# A minibinder against 8-oxo-dGTP diphosphatase

The target is 8-oxo-dGTP diphosphatase from Bacillota.

Target sequence: MKTVEVVAAIIKKGNTFLCMQRGESPLSYISKKYEFPGGKVEPGEALHKALERELQEEMDVKITVLENQYFMSVNHTYPDFRILMHGYLLEVETFQFKLREHLHYVWQERESLLDLDWAPADVPLVMKLKEGA

Starting binder: GKEYKASKEERKLIKKLVREARKEVPDLFDADDILIKAFPTKKGVFYVVSSASGKNGYKLYILKEGDTAHLVVVDSNNIVVLDKKVKLNQ

Folding the sequences together gives this model.
């Protein structure tokens, strides 16, 4: 079983978080589920740099990610692969981005984060965020 | 929703779930050393369980929906070390 290493941006604006809905996927366990934006780490790439690159590529966002913004790592086993996801918490006052690949987005209040239909690997990140409500 | 104080019945359930989690994570805090925060959700209740003494840095998150509970244990380095679902009434 292959393992994919990914980084994810938890983008916080006030008491809200940017949550993005995936489009249709043949992988039923992630199809149309909510997730945090991010992507795969490339060979030899530092995690915080991978997140900077992914935000630029995926959302047209130029933002510096610091190592100390690390939030949580999740090791999750999907039916077809394992995912090792590293979440970074990025607090912003404004955040303008382009919606390229995702079907929909919402700025969700902390208190209702667990009400969204999350991809399974993202759930532990959401649980920790909800703790601060 | 807003945090509330867990009932005696909720605390009894959570102690049982802590003991269940300890089977796989022996270093988790003891069931008699717990502090519980409880939050209603659209489909159930979310619990945050930590060490009441403060001497254990683990967290146990529990999302209860109907007859299932999703258990997530996080160590002091913010790494998930348990992620499982259990049935409650078996």
């Amino acid at each position: 079983m292959k393992t994919v290493e990914v980084v994810a941006a938890i983008i916080k604006k006030g008491n809200t978080f940017l949550c993005m809905q995936r489009g249709e996927s043949p992988l039923s366990y992630i199809s149309k589920k909510y997730e945090f934006p991010g992507g795969k780490v490339e060979p030899g790439e530092a995690l915080h740099k991978a997140l900077e690159r992914e935000l630029q590529e995926e959302m047209d966002v130029k933002i510096t990610v610091l190592e100390n913004q690390y939030f949580m790592s999740v090791n999750h086993t999907y039916p077809d692969f394992r995912i090792l996801m590293h979440g970074y918490l990025l607090e912003v006052e404004t955040f303008q981005f382009k919606l390229r690949e995702h079907l929909h987005y919402v700025w969700q209040e902390r208190e209702s984060l667990l009400d969204l239909d999350w991809a399974p690997a993202d759930v532990p990140l959401v649980m920790k965020l909800k703790e601060g409500a | 929703g807003k945090e509330y104080k867990a009932s005696k019945e909720e605390r009894k359930l959570i102690k049982k779930l802590v003991r269940e989690a300890r089977k796989e994570v022996p270093d988790l805090f003891d069931a008699d050393d717990i502090l519980i925060k409880a939050f209603p959700t659209k489909k159930g209740v979310f619990y945050v369980v930590s060490s009441a003494s403060g001497k254990n840095g683990y967290k146990l998150y529990i999302l209860k929906e109907g007859d299932t509970a999703h258990l997530v244990v996080v160590d002091s380095n913010n790494i998930v070390v348990l992620d499982k679902k259990v049935k409650l009434n078996q």

All structures and binding effects here are computed estimates that only experiment could confirm.

## The helical face and the strand edge

The first variant changes binder lysine 42 to glutamate and tyrosine 61 to histidine. Lys42, in a loop, rests against target Asp115. Tyr61, on the third strand, lies across target Met127, Lys128 and Glu131 and hydrogen bonds to that glutamate. For this variant, predicted affinity falls sharply relative to the starting binder, which remains the working design. Glu42 puts a negative charge beside target Asp115, while His61 keeps the hydrogen bond but no longer packs against Glu131. Repulsion and lost packing may both contribute.

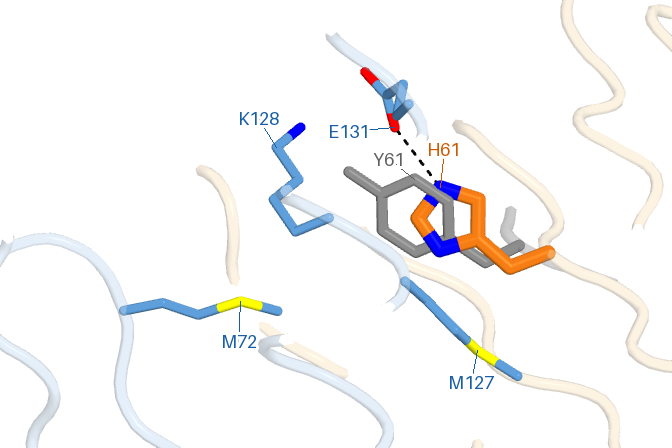
Binder tyrosine 61 (gray) to histidine (orange), with target Met72, Met127, Lys128 and Glu131 in blue. The close-ups each come from a single predicted structure, whose polar contacts are dashed; only those that persist from model to model count as bonds in the text.

Binder Ile79, in another loop, only grazes target Tyr70 and Ser73. If isoleucine 79 is changed to glutamine, the target is expected to find the binder an essentially unchanged partner, and isoleucine stays. Gln79 hydrogen bonds to target Tyr70, perhaps gaining little over its bonds to water.

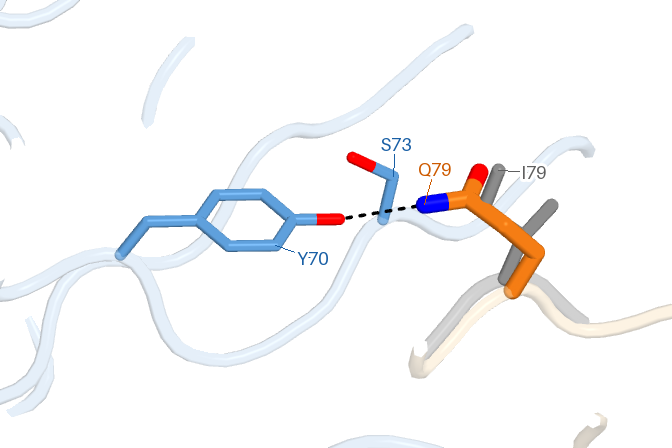
Binder isoleucine 79 to glutamine, with target Tyr70 and Ser73.

Next, binder glycine 1 goes to glutamate and asparagine 78 to lysine. The Gly1 backbone hydrogen bonds to target Glu111 and Lys130; Asn78 pairs with the backbone of target Ser73 and bonds to Lys128. The bottom line is poorer predicted binding, so neither is kept. Glu1 loses both bonds and sits near target Asp115. Lys78 keeps the backbone pairing and meets target Tyr70 and Met72, but loses the Lys128 bond. Either substitution could be responsible.

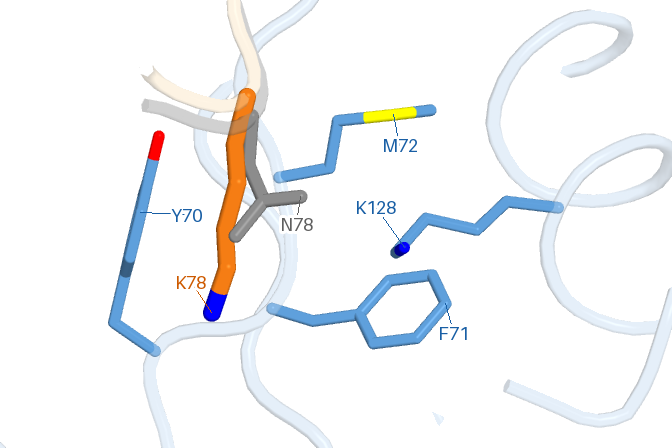
Binder asparagine 78 to lysine, with target Tyr70, Phe71, Met72 and Lys128.

On the fifth strand, binder Asp83 makes glancing contact with target His76 and Pro124. With aspartate 83 changed to glutamate, the modelled interaction is essentially undisturbed, and aspartate stays. The longer side chain hydrogen bonds to target His76, though the cost of ordering it may cancel the gain.

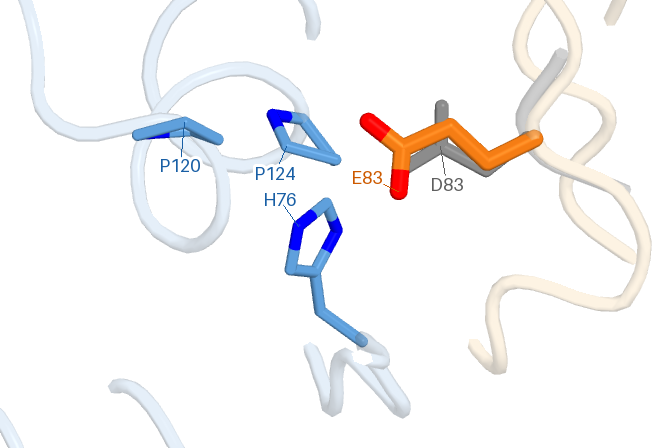
Binder aspartate 83 to glutamate, with target His76, Pro120 and Pro124.

Binder tyrosine 61 to alanine replaces the ring lying over target Met127, Lys128 and Glu131. Predicted binding under this substitution is severely impaired, and it is dropped. Ala61 reaches only Met127, and binder Val80 loses its packing against target Pro124. The tyrosine's broad surface and hydrogen bond probably anchor this region.

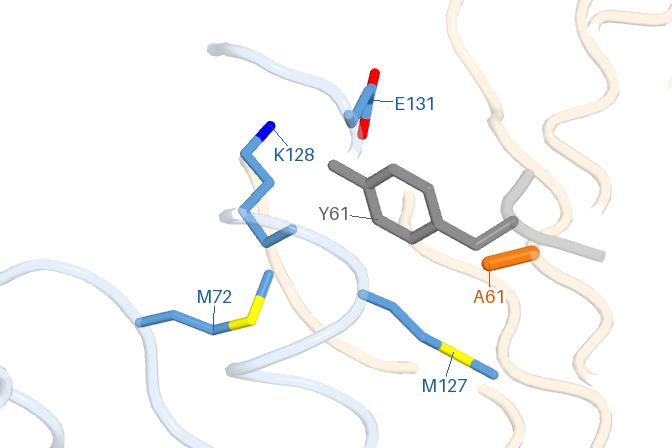
Binder tyrosine 61 to alanine, with target Met72, Met127, Lys128 and Glu131.

## Around target Leu114 and Met127

Binder Val72, on the fourth strand, sits against target Pro124 and Met127. For the valine 72 to isoleucine variant, computed affinity falls relative to the working design, which keeps valine. Ile72 holds the same partners, but binder His70 loses its packing against target Val123 and Met127, suggesting that the extra bulk displaces a neighbour.

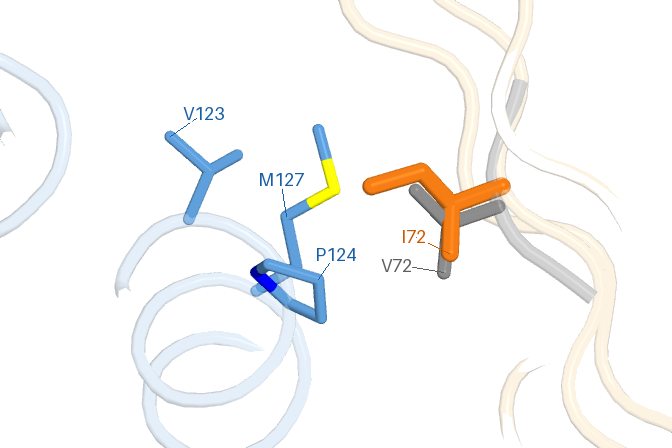
Binder valine 72 to isoleucine, with target Val123, Pro124 and Met127.

Binder Thr41 leans on target Leu114 from a loop. If threonine 41 is changed to valine, the target is predicted to find the binder a tighter partner, and this becomes the working design. Val41 only brushes target Leu114, Asp115 and Lys130, and binder Gly1 loses its bond to Lys130, so the contacts do not explain the gain. A methyl in place of a hydroxyl may simply suit the local environment.

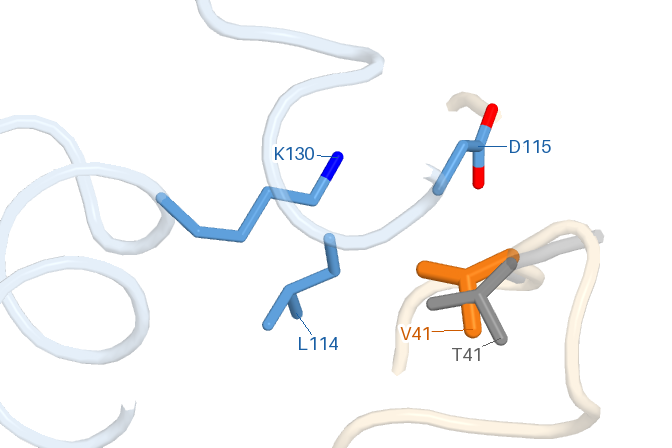
Binder threonine 41 to valine, with target Leu114, Asp115 and Lys130.

On the second strand, binder Phe46 covers target Leu114, Met127 and Lys130. The bottom line on phenylalanine 46 to leucine is that predicted binding is about the same, so phenylalanine stays. Leu46 keeps those partners. Binder Phe39 and Leu63 pick up target Glu131 and Met127 respectively, while binder Tyr61 loses its packing against Glu131. The neighbours seem to compensate for the smaller side chain.

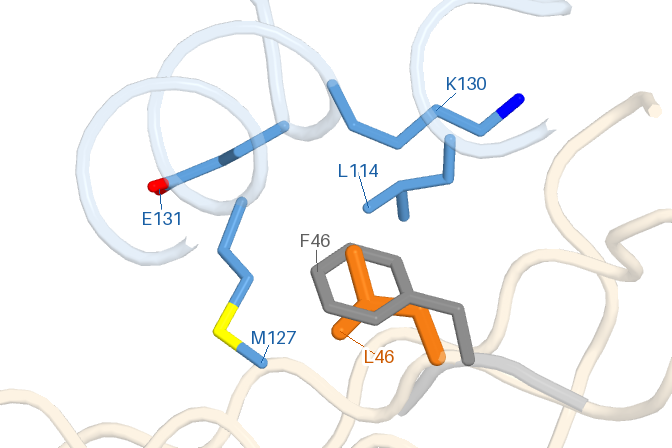
Binder phenylalanine 46 to leucine, with target Leu114, Met127, Lys130 and Glu131.

## The binder's sheet and flanking loops

In the working design, binder Asn78 makes backbone hydrogen bonds to target Tyr70 and Ser73 and also bonds to Lys128. When asparagine 78 goes to leucine, the modelled interaction is undermined, and the variant is set aside. Leu78 keeps the backbone bonds and packs against target Tyr70, but its side chain cannot accept a hydrogen bond from Lys128, which is the likely cost.

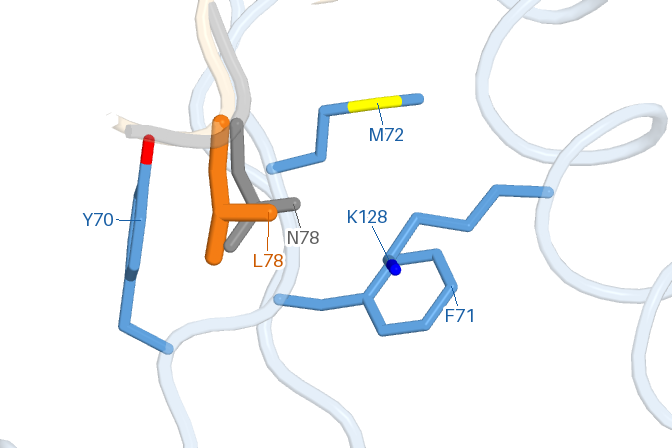
Binder asparagine 78 to leucine, with target Tyr70, Phe71, Met72 and Lys128.

Binder phenylalanine 46 to leucine returns, paired with isoleucine 79 to threonine. The ring covers target Leu114, Met127 and Lys130, while the isoleucine skims target Tyr70 and Ser73. Predicted binding under the pair is impaired, and neither is kept. Leu46 repacks much as before, and Thr79 remains at the margin. Since leucine alone is tolerated, suspicion falls on threonine or the combination, though the contacts show no clear cause.

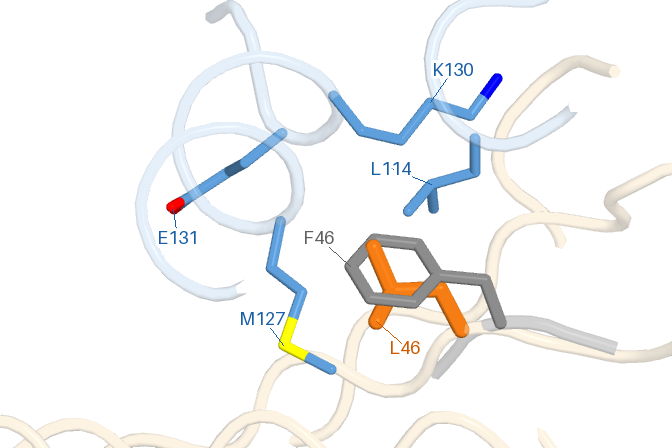
Binder phenylalanine 46 to leucine, beside target Leu114, Met127, Lys130 and Glu131.

Another variant changes binder proline 40 to asparagine and histidine 70 to leucine. Pro40, on the first strand, has no lasting target contact; His70, on the fourth, meets target Val123 and Met127. For this variant, predicted affinity rises, and both substitutions join Val41 in the working design. Leu70 packs against Met127 alone, Asn40 makes no persistent contact, and binder Gly1 regains its bond to target Lys130. Leucine may suit the nonpolar methionine, and removing proline may regularize the strand, but their contributions cannot be separated.

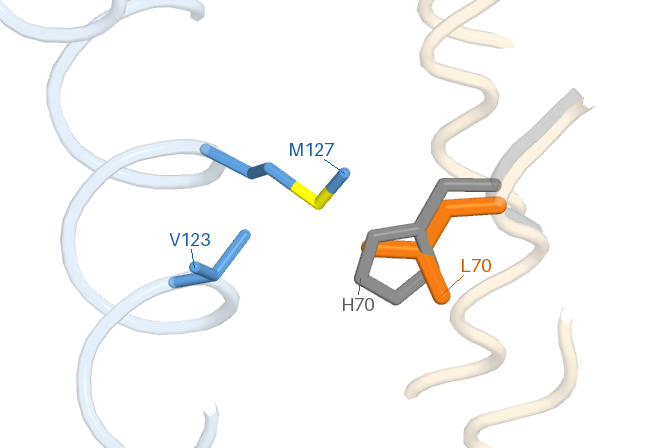
Binder histidine 70 to leucine, with target Val123 and Met127.

Binder Phe39 lies against target Lys130, while binder Tyr58 has no consistent partner on the target. If phenylalanine 39 goes to tryptophan and tyrosine 58 to leucine, the target is expected to find much the same partner, and neither is adopted. Trp39 still meets Lys130, Leu58 stays unengaged, and binder Gly1 loses its Lys130 bond. The larger ring apparently finds nothing more to hold.

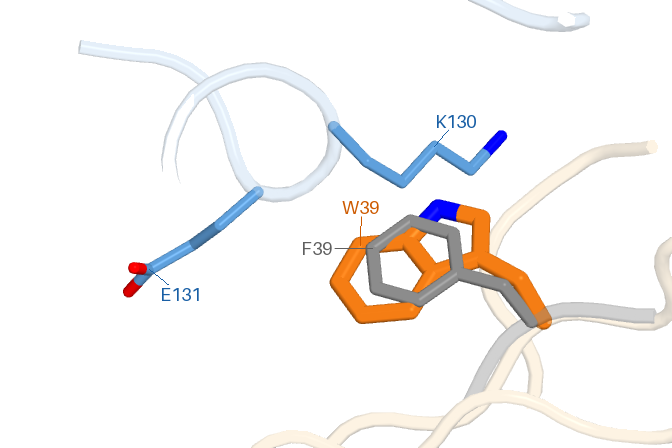
Binder phenylalanine 39 to tryptophan, with target Lys130 and Glu131.

Now binder phenylalanine 46 goes to tryptophan and valine 80 to histidine. Phe46 covers target Leu114, Met127 and Lys130; Val80 nestles among target Met72, Val74 and Pro124 and pairs with the Ser73 backbone. The bottom line is far poorer predicted binding, and both are discarded. His80 bonds to the backbone of target Asn75 but loses Met72 and the Ser73 pairing. Trp46 adds target Glu131, and binder Asn78 gains target Phe71 and Met72. However, binder Gly1 and Phe39 release target Lys130, and binder Leu70 releases Met127. Either larger side chain could be shifting how the binder sits.

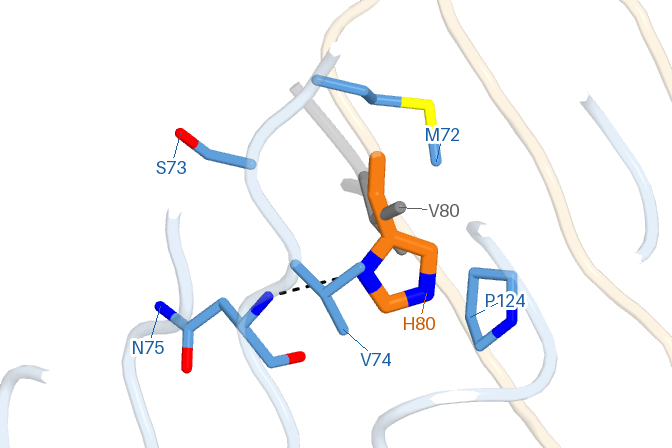
Binder valine 80 to histidine, with target Met72, Ser73, Val74, Asn75 and Pro124.

Binder phenylalanine 39 to tryptophan is then paired with asparagine 78 to glutamine. The ring touches target Lys130, and the asparagine bonds to target Tyr70, Ser73 and Lys128. With these substitutions the computed interaction is largely undisturbed, and the working design stands. Both new residues keep those contacts, although binder Gly1 loses its Lys130 bond. Unlike lysine or leucine, glutamine preserves the bond to target Lys128, which probably explains the tolerance.

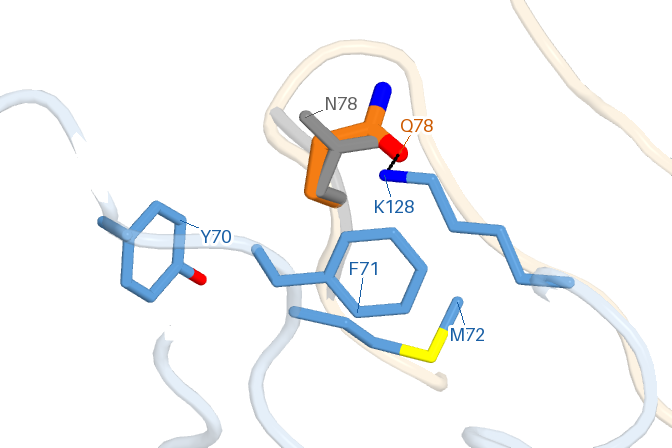
Binder asparagine 78 to glutamine, with target Tyr70, Phe71, Met72 and Lys128.

Binder tyrosine 61 to isoleucine puts a branched aliphatic group in place of the ring over target Met127, Lys128 and Glu131. Predicted binding under this substitution is greatly impaired, and tyrosine stays. The binder cannot be placed reliably, so its new contacts are unknown. Taken with the histidine and alanine variants, this suggests a need for tyrosine's shape and reach that hydrophobicity alone cannot meet.

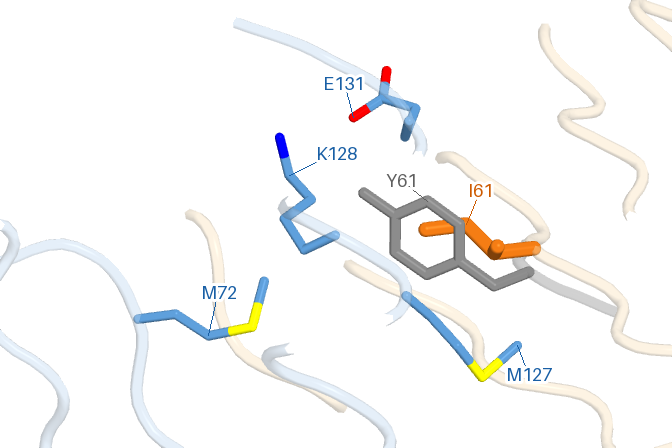
Binder tyrosine 61 to isoleucine, with target Met72, Met127, Lys128 and Glu131.

Binder Phe39 rests on target Lys130, and binder Lys42 meets target Asp115 through packing and a backbone hydrogen bond. For the variant changing phenylalanine 39 to tyrosine and lysine 42 to isoleucine, predicted affinity falls, and neither is kept. The contacts persist and so offer no explanation. Losing a positive charge near Asp115 would fit both this and the Glu42 variant, though neither isolates position 42.

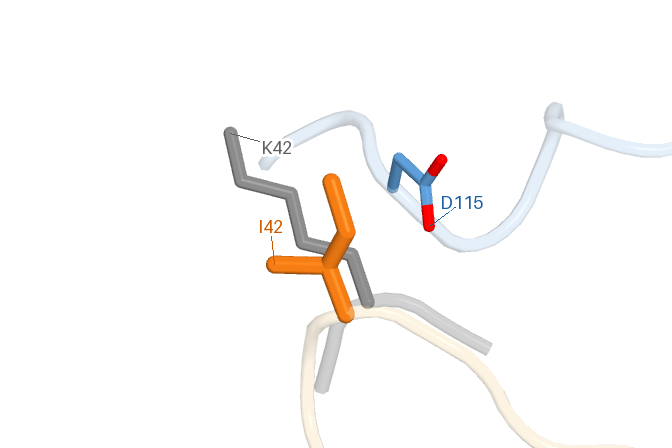
Binder lysine 42 to isoleucine, with target Asp115.

## The whole interface

The best design carries threonine 41 to valine, proline 40 to asparagine and histidine 70 to leucine. Its interface is modelled with confidence, and it is predicted to bind far better than the starting binder.

Final sequence: GKEYKASKEERKLIKKLVREARKEVPDLFDADDILIKAFNVKKGVFYVVSSASGKNGYKLYILKEGDTALLVVVDSNNIVVLDKKVKLNQ

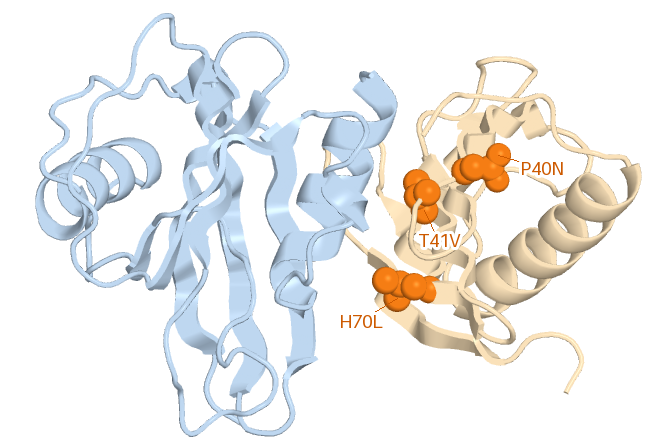
The final complex, with the target pale blue, the binder pale orange and the side chains that differ from the start as orange spheres.

The predictions favor a largely nonpolar binder sheet laid over target Leu114, Pro124 and Met127. Binder Tyr61 is the clearest requirement, packing along the helix and bonding to target Glu131, which also forms a salt bridge with binder Lys59. Around it, the binder does best with phenylalanine or leucine at 46, an aromatic ring at 39, valine at 41 and 72, and Leu70 together with Asn40. At the target's strand edge, the models favor backbone pairing with Ser73, an amide at binder position 78 to meet target Lys128, and a compact valine at 80. Lysine appears to suit position 42, beside target Asp115.

The predictions argue against replacing binder Tyr61, enlarging Val72 or removing the amide at 78. Less certainly, because these substitutions come in pairs, they disfavor acidic residues near target Asp115 and extra bulk at binder positions 46 and 80. New peripheral hydrogen bonds from binder positions 79 and 83 bring no clear predicted gain.